Mutations at the interface between a nanobody and 8-oxo-dGTP diphosphatase

The nanobody covered a mixed surface on 8-oxo-dGTP diphosphatase from Spirochaetaceae: the N-terminal strand, an arginine-bearing loop running into an acidic helix tip, and neighbouring strands with exposed hydrophobic side chains.

Target sequence: MEERLTTAGVLLRGGKVLLALRREGGSVGGLWEFPGGKVRRGEAPEEALVRELREELGLEVEVRECIYTGSFRNGQVRYTLLGFLVETEGEPRLNEMHADLRWWDVGSVREEILVPSDRPLLKALLYRSKE

Starting nanobody: QVKLEESGGGSVQAGGSLRLSCAASGHIFGGNLMGWFRQVPGKEREGVARILTRGGVTWYADSVRDRFTISQDNAKNTVYLQMNSLKLEDTAIYYCTLVMPTPRDEYVWVSVWGQGTQVTVSS

Folding the sequences together gives this model.
């Protein structure tokens, strides 16, 4: 079975989480996501996440624990998403990869603003914040 | 051809322990994601525990956290699931899984699934 491994970074700061707005043009215009990307051959998922956040946001991050892994399908391909807590001192920069970047109060993020594949990661984050 | 050899299942009373093993053999690339899913008849498979063989990062479903421990022996391409304090709801078929990269494409991975091991917890 063909698969892709993909990563998502959960960047927390002062009770807020960083989300990125997908660009218009597809079926999901106006939906937000946790920034990240696919894992390459020969690359650990943590290394992929560091690379992706550098490329997409101009951030140097430290990857912490994995708080979520789950699978979803897109056509004939099965994706395994790995969600990691990340830390950085830097400020994210908007580029052509995304339409917007925003810090959201974690408690105010509703599932409906997120792309469907990221909604379980939000639930994992919210469950974790109650403990 | 990659094969997964599973062992360690069986029957146990509630509160007991079992240890599952899964050995991968064949044409295996490094940097794999291994672990277990489980399935109760009539329900979808659900993830139980997974480990990234490079770096050793682990994940557990909430229902098994603090009771199950996944570990690895990379020299043998083997992972283990220690299941303690077993409950009736842990009864299921447990499937070992391996997700590994391919030489075909930089981003293409493949999954291999074991034949499944019955775990039965009785009162």
């Amino acid at each position: 079975m063909e698969e892709r491994l993909t990563t998502a970074g959960v960047l927390l700061r002062g009770g807020k989480v960083l989300l990125a707005l997908r660009r218009e043009g597809g079926s999901v215009g106006g939906l937000w996501e946790f920034p990240g990307g696919k894992v390459r051959r020969g690359e650990a998922p943590e290394e992929a996440l560091v690379r992706e956040l550098r490329e997409e946001l101009g951030l140097e991050v430290e990857v912490r624990e994995c708080i979520y892994t789950g699978s979803f399908r897109n056509g004939q391909v099965r994706y395994t998403l790995l969600g990691f807590l990340v830390e950085t001192e830097g400020e994210p920069r908007l580029n052509e990869m995304h339409a917007d970047l925003r810090w959201w109060d974690v408690g105010s993020v509703r599932e409906e603003i997120l792309v469907p594949s990221d909604r379980p990661l939000l639930k994992a984050l919210l469950y974790r914040s109650k403990e | 051809q990659v094969k997964l050899e599973e062992s360690g299942g069986g029957s146990v009373q509630a509160g007991g322990s079992l240890r599952l093993s899964c050995a991968a053999s064949g044409h295996i690339f490094g940097g794999n994601l291994m672990g277990w899913f489980r399935q109760v008849p009539g329900k979808e498979r659900e993830g139980v525990a997974r480990i990234l063989t490079r770096g050793g990062v682990t994940w557990y479903a909430d229902s098994v956290r603090d009771r199950f421990t996944i570990s690895q022996d990379n020299a043998k391409n083997t992972v283990y699931l220690q299941m303690n304090s077993l409950k009736l709801e842990d009864t299921a078929i447990y499937y070992c899984t391996l997700v590994m990269p391919t030489p075909r494409d930089e981003y293409v991975w493949v999954s291999v699934w074991g034949q499944g091991t019955q775990v039965t917890v009785s009162s």

Numbering runs sequentially along each chain, without an antibody scheme. At the start, CDR3 lay against target Glu2 to Leu5 and Lys38 to Arg41, while CDR2 reached target Gly42 to Glu47 and Ile67 to Thr69. All structures and binding effects here came from computation, not experiment. Each variant was compared with the parent sequence, meaning the best design up to that point.

1. Y107G+S111N changed CDR3, where Tyr107 had rested on target Lys38, Val39 and Arg40, hydrogen bonding to the arginine, and Ser111 had bonded to target Met1 and Glu3. The variant scored far below the parent sequence and was dropped. It could not be placed reliably on the target. Glycine may have cost both packing and loop stiffness, though the mutations were not separated.

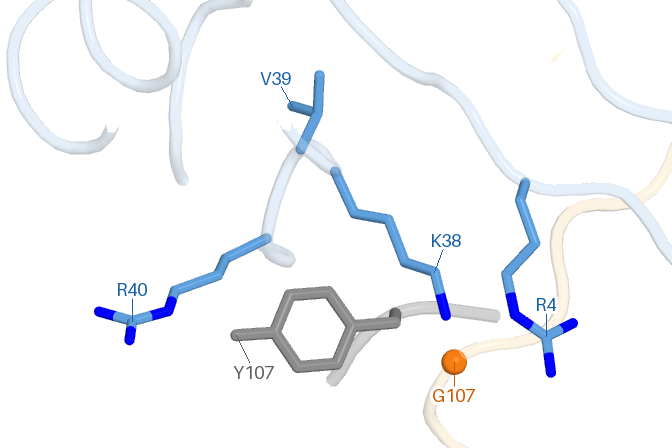
Y107G overlaid on the earlier pose near target Lys38, Val39 and Arg40, with the old side chain gray, the new residue orange and target residues blue. Dashes in these pictures mark polar contacts in a single prediction; only those that persist from model to model count as bonds in the text.

2. P101L replaced a CDR3 proline that lay against target Arg41. This was predicted to impair binding severely, so the proline stayed. No dependable pose emerged. Proline restricts the backbone, and here it probably helped hold CDR3 in a shape that fitted the target loop.

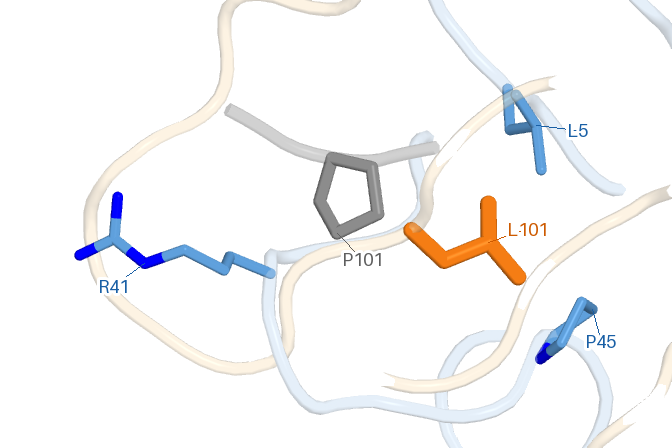
P101L overlaid on the earlier pose, with target Leu5, Arg41 and Pro45.

3. V57S altered a CDR2 valine that only grazed target Glu46, Cys66 and Phe84. It scored above the parent sequence and was carried forward. Ser57 hydrogen bonded to target Glu46, suggesting that a small hydroxyl suited this carboxylate better than a poorly packed hydrophobic group.

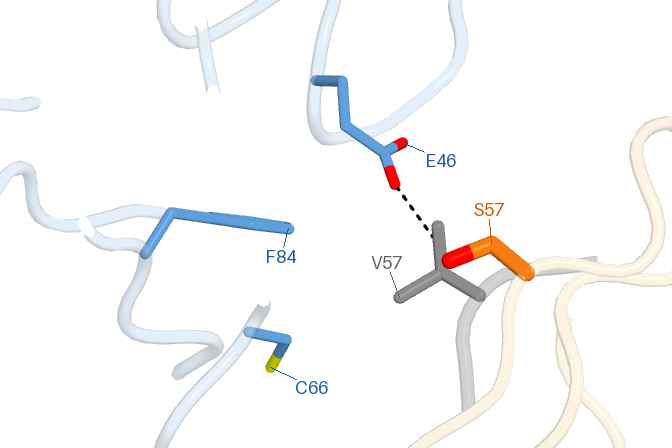
V57S beside target Glu46, Cys66 and Phe84.

4. R104P+Y107F replaced binder Arg104, salt-bridged to target Glu2, and Tyr107, hydrogen bonded to target Arg40. The pair was predicted to impair binding and was not kept. Phe107 still touched target Lys38 and Arg40 but lost the hydrogen bond and the Val39 contact. Pro104 made a backbone bond to target Arg41, while those from binder Thr102, Pro103 and Asp105 disappeared. Either a reshaped loop or the missing hydroxyl could have been responsible.

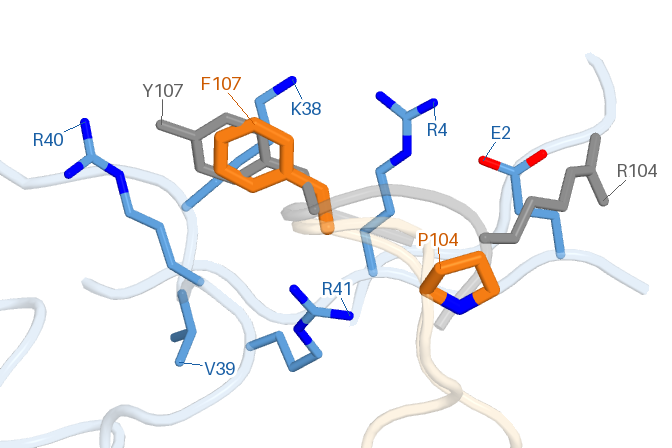
R104P+Y107F with target Glu2 and Lys38 to Arg41.

5. D105N+Y107E changed binder Asp105, whose backbone bonded to target Arg41, and Tyr107, which lay along target Lys38 to Arg40. This variant scored far below the parent sequence, which was retained. Its position on the target was uncertain. Glutamate might seem a natural partner for those basic residues, but any attraction apparently failed to offset what the pair disturbed.

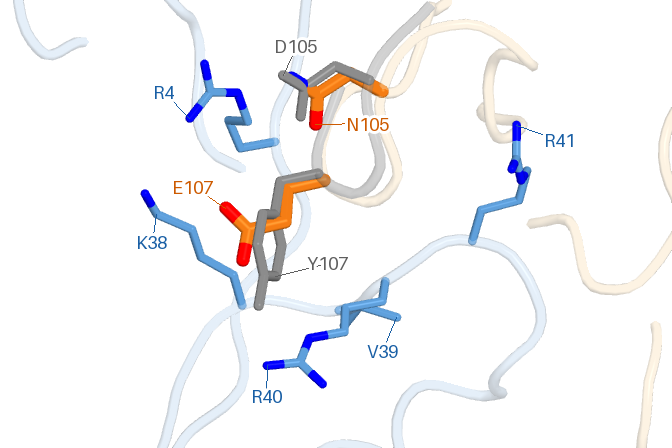
D105N+Y107E with target Arg4 and Lys38 to Arg41.

6. S57T+Y107P exchanged binder Ser57, the partner of target Glu46, along with the tyrosine covering target Lys38 to Arg40. The combination was predicted to impair binding greatly and was discarded. No trustworthy complex was obtained. Proline could have distorted CDR3, although a cost from threonine's extra methyl group could not be excluded.

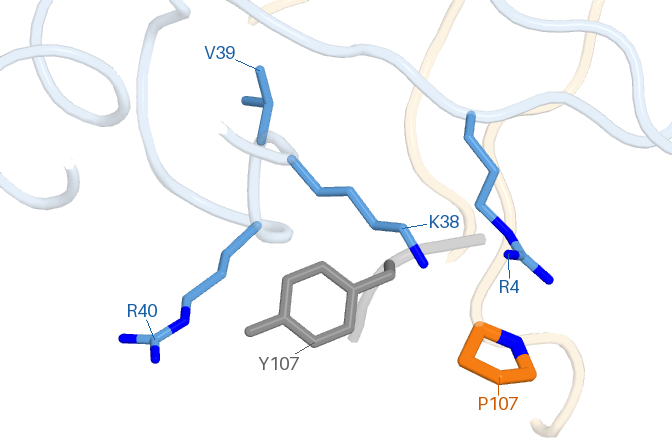
Y107P overlaid on the earlier pose near target Lys38, Val39 and Arg40.

7. Y107D changed only the binder tyrosine that contacted target Lys38, Val39 and Arg40. It scored far below the parent sequence, and Tyr107 remained. Without a reliable pose the cause was unclear, but this position alone was enough to upset the model. Aspartate may have been too short to pack there, or its charge too costly to shield from water.

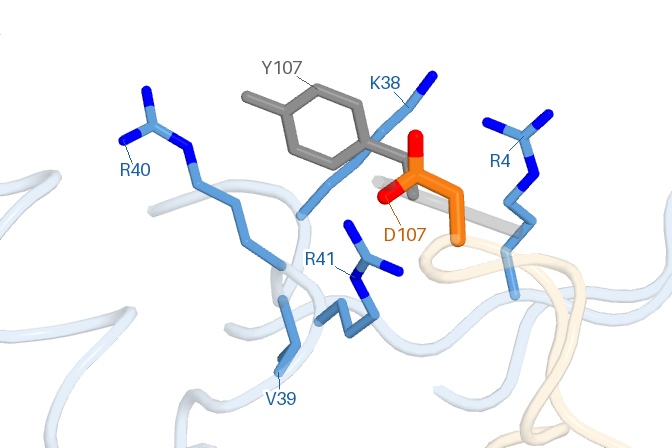
Y107D with target Arg4 and Lys38 to Arg41.

8. W109Y replaced a CDR3 tryptophan that touched target Glu3, Leu5 and Val39 and hydrogen bonded to the Val39 backbone. The mutation was predicted to improve binding greatly and entered the parent sequence. Tyr109 kept the backbone pairing with target Glu3 and the contact with Leu5. Elsewhere, binder Leu52 reached target Phe84 and binder Arg54 bonded to the target Gly42 backbone, while binder Ser111 released target Met1. The smaller ring may have let the nanobody settle differently, though the contacts did not explain so large a gain.

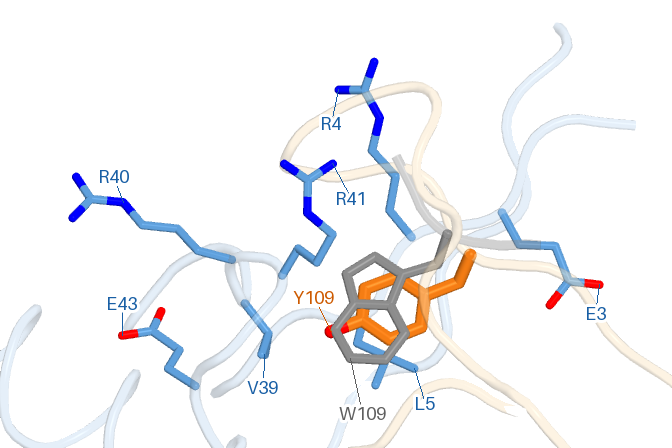
W109Y among target Glu3, Arg4, Leu5 and Val39.

9. Y109S+S111T altered binder Tyr109, which sat on target Leu5, and Ser111, which bonded to target Glu3. The variant scored far below the parent sequence and was set aside. It had no well-defined placement. Serine probably could not fill the space of an aromatic ring, but the threonine may also have contributed.

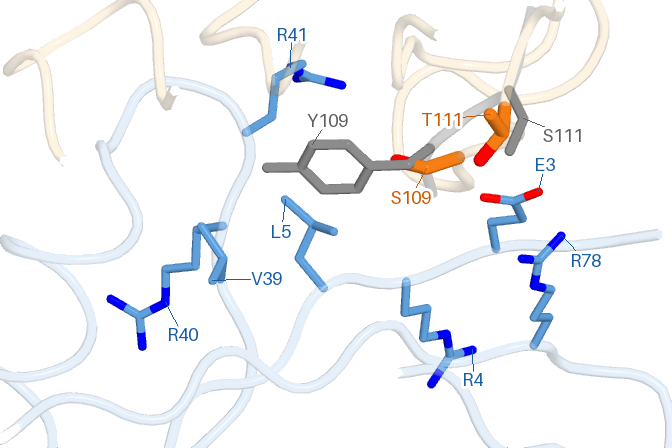
Y109S+S111T overlaid on the earlier pose, with target Glu3, Leu5 and Val39.

10. R50Y+R54S replaced CDR2 Arg50, which touched target Thr69, and Arg54, which contacted target Ala44 and bonded to the Gly42 backbone. Together they were predicted to impair binding sharply, so both arginines stayed. The nanobody shifted: Tyr50 reached target Thr69, Thr80 and Leu82, Ser54 made no lasting contact, and Leu52 left target Phe84. Losing the anchor at binder position 54, or accommodating the new ring, may have outweighed the added packing.

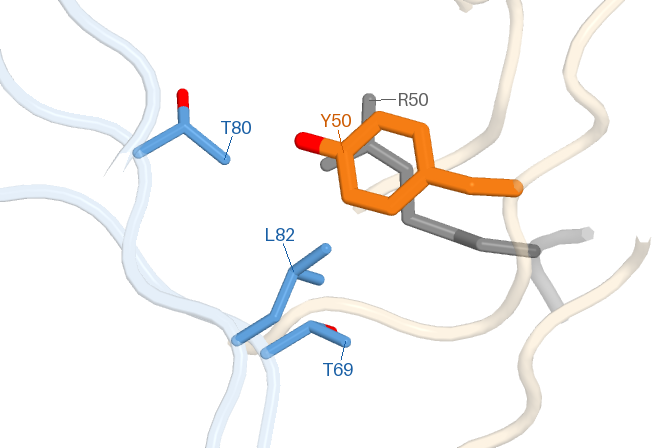
R50Y beside target Thr69, Thr80 and Leu82.

11. G31S+V110K changed CDR1 Gly31, which had no persistent target contact, and CDR3 Val110, which brushed target Glu3. This variant scored above the parent sequence, and both mutations were kept. Ser31 rested on target Ala44 and binder Leu52 gained contact with target Glu46, while Lys110 still only skimmed Glu3. New packing or a favorable charge near that acidic strand could have helped, but neither was tested alone.

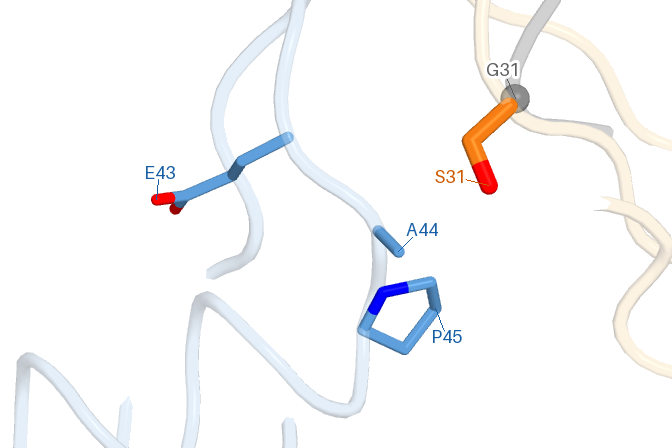
G31S beside target Glu43, Ala44 and Pro45.

12. R54Y+S57D replaced binder Arg54, which engaged target Gly42 and Ala44 and formed a salt bridge with Glu47, and binder Ser57, bonded to target Glu46. The pair scored far below the parent sequence and was rejected. No credible pose was found. Removing a positive charge and adding a negative one beside the acidic helix tip probably created repulsion.

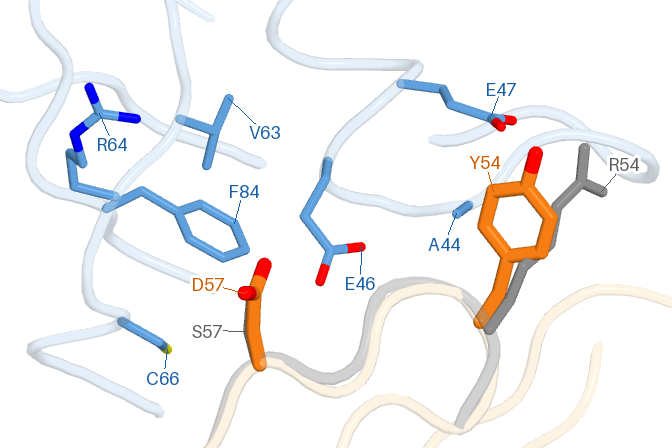
R54Y+S57D overlaid on the earlier pose near target Ala44, Glu46 and Glu47.

13. L52T+V99L changed CDR2 Leu52, which touched target Pro45, Glu46, Leu82 and Phe84, and CDR3 Val99, which touched target Leu5. The mutations were predicted to improve binding, and both were adopted. Thr52 kept Pro45 and Glu46 and hydrogen bonded to the latter, while Leu99 spanned target Leu5 and Thr80. Binder Phe29 also met target Arg41, and binder Leu33 met target Leu82. The gain plausibly came from a hydroxyl beside the acid, a longer hydrophobic side chain over the strands, or both.

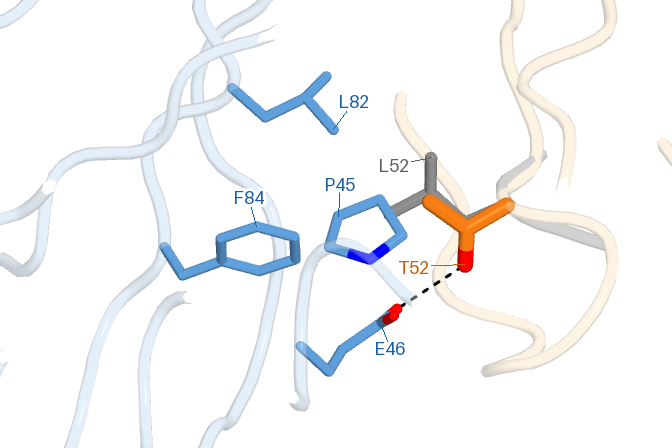
L52T with target Pro45, Glu46, Leu82 and Phe84.

14. S57G+S111D replaced the binder serines that hydrogen bonded to target Glu46 and Glu3, respectively. It scored below the parent sequence, which stood unchanged. Gly57 bonded to Glu46 through its backbone, and binder Phe29 lost target Arg41. Asp111 gained a salt bridge with target Arg78 but sat close to Glu3. That repulsion, or the missing hydroxyl at position 57, may have outweighed the new bridge.

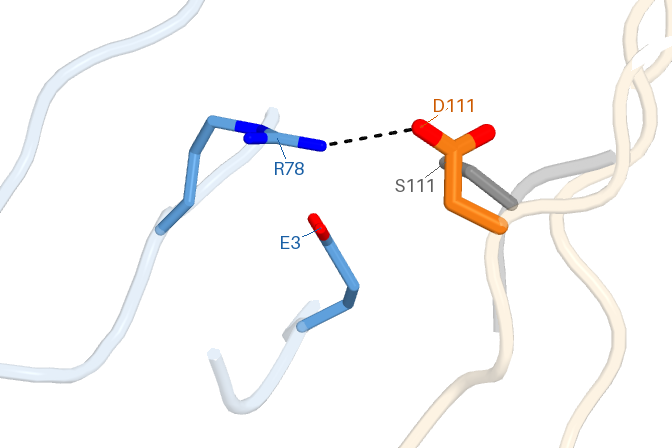
S111D with target Glu3 and Arg78.

15. E106Y+K110H altered binder Glu106, salt-bridged to target Arg40 and backbone-paired with Arg41, and binder Lys110, which hardly reached target Glu3. The variant scored about level with the parent sequence and was not adopted. Tyr106 preserved the backbone pairing and lay against Arg40, while His110 remained peripheral. The salt bridge thus seemed replaceable, perhaps because an aromatic ring also packs well against arginine.

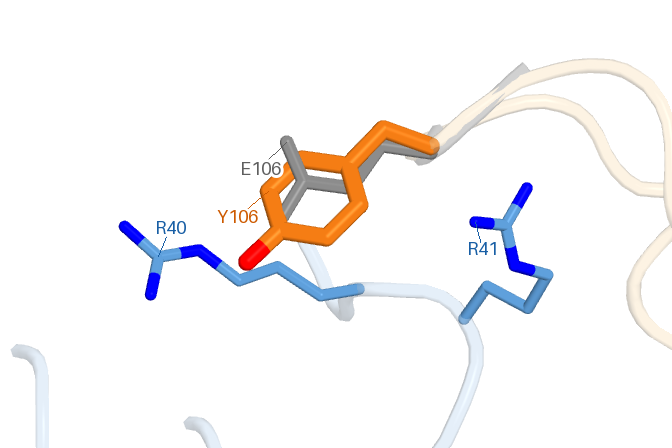
E106Y beside target Arg40 and Arg41.

16. L33W enlarged a CDR1 residue that rested on target Leu82. It was predicted to impair binding, so leucine was retained. Trp33 touched target Leu5, Cys66, Thr69 and Leu82 and hydrogen bonded to Thr69. These added contacts did not explain the result, although the bulky ring may have strained the surrounding fit.

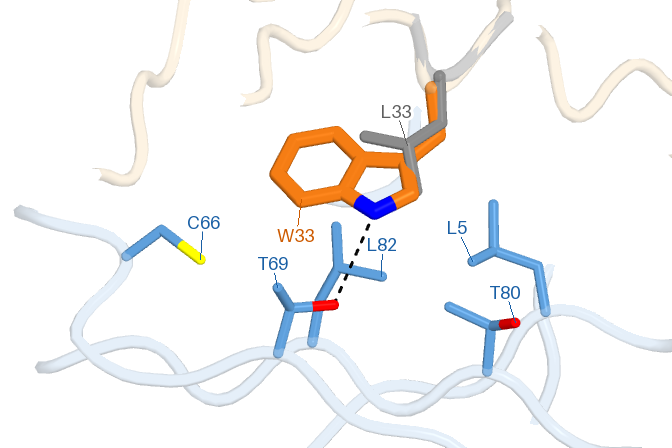
L33W among target Leu5, Cys66, Thr69 and Leu82.

17. R50A+Y107Q changed binder Arg50, lying on target Thr69, and Tyr107, lying along target Lys38 to Arg40. Predicted binding was essentially unchanged, and the parent sequence stayed. Ala50 had no stable target contact, and Gln107 touched only target Lys38. Unless the mutations offset each other, neither original side chain was essential. A long, neutral glutamine may have supplied enough packing at position 107.

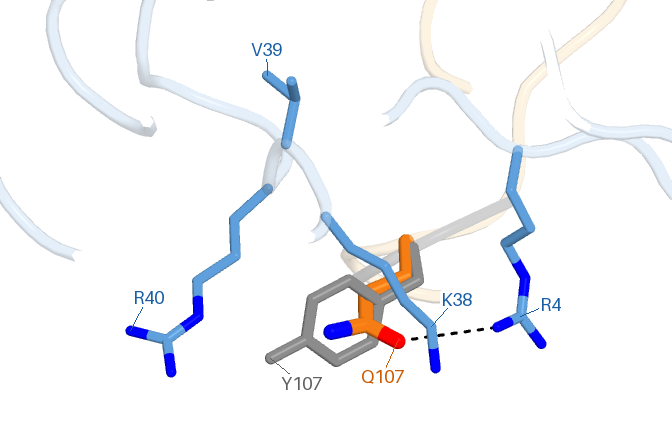
Y107Q with target Arg4, Lys38, Val39 and Arg40.

18. V108L+Y109W replaced binder Val108, against target Glu2, and Tyr109, now against target Glu3, Arg4, Leu5 and Val39. The pair scored on a par with the parent sequence and was not carried forward. Leu108 kept the Glu2 contact, while Trp109 held the backbone pairing with Glu3 and bonded to the Val39 backbone. Tyrosine's earlier advantage may have depended on the surrounding sequence, or Leu108 may have compensated.

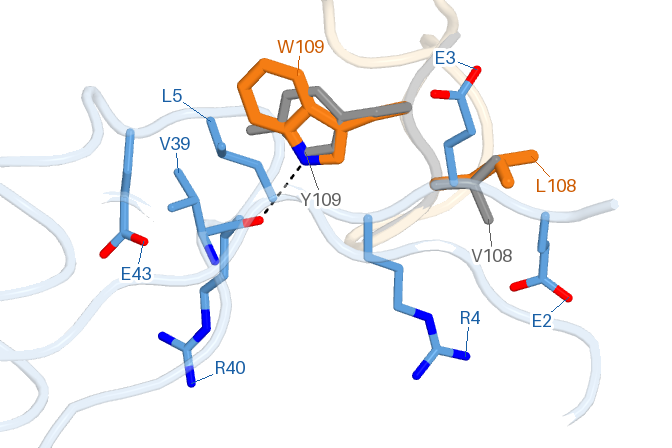
V108L+Y109W with target Glu2 to Leu5 and Val39.

The best design overall carried G31S+L52T+V57S+V99L+W109Y+V110K. It scored far above the starting nanobody, and its interface was predicted with confidence.

Final sequence: QVKLEESGGGSVQAGGSLRLSCAASGHIFGSNLMGWFRQVPGKEREGVARITTRGGSTWYADSVRDRFTISQDNAKNTVYLQMNSLKLEDTAIYYCTLLMPTPRDEYVYKSVWGQGTQVTVSS

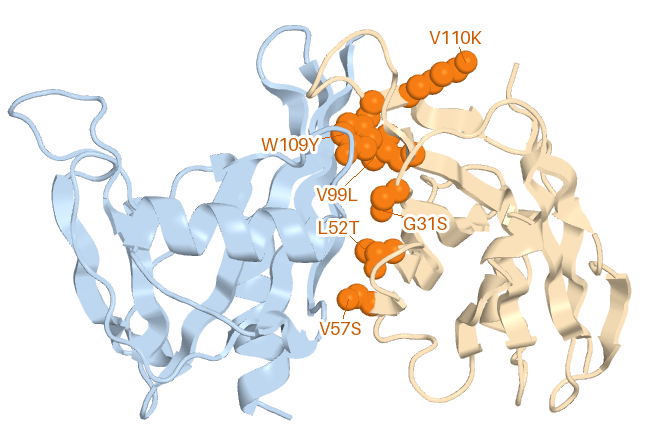
The whole final complex, with the target pale blue, the binder pale orange and side chains that differ from the start shown as orange spheres.

Along the target's N-terminal strand, the predictions favored an aromatic residue at binder position 109, paired by its backbone with target Glu3 and covering Leu5. Tyrosine had the best support, though tryptophan matched it alongside Leu108. At the acidic helix tip, they favored small hydroxyl groups facing target Glu46, clearly for binder Ser57 and possibly for Thr52, with Arg54 retained near target Glu47. Leucines at binder positions 33 and 99 suited the patch around target Leu5, Thr80 and Leu82.

Against target Lys38 to Arg41, the predictions favored keeping binder Pro101, the CDR3 backbone bonds to target Arg41, and a sizeable, neutral, polar side chain at position 107, either tyrosine or perhaps glutamine. Binder positions 50, 106, 108 and 110 tolerated some change. The choices to avoid were Leu101, Asp107 and Trp33, each unfavorable alone. Paired mutations also cast doubt on glycine, proline or glutamate at 107, serine at 109, loss of Arg54, and acidic residues facing target Glu3 or Glu46.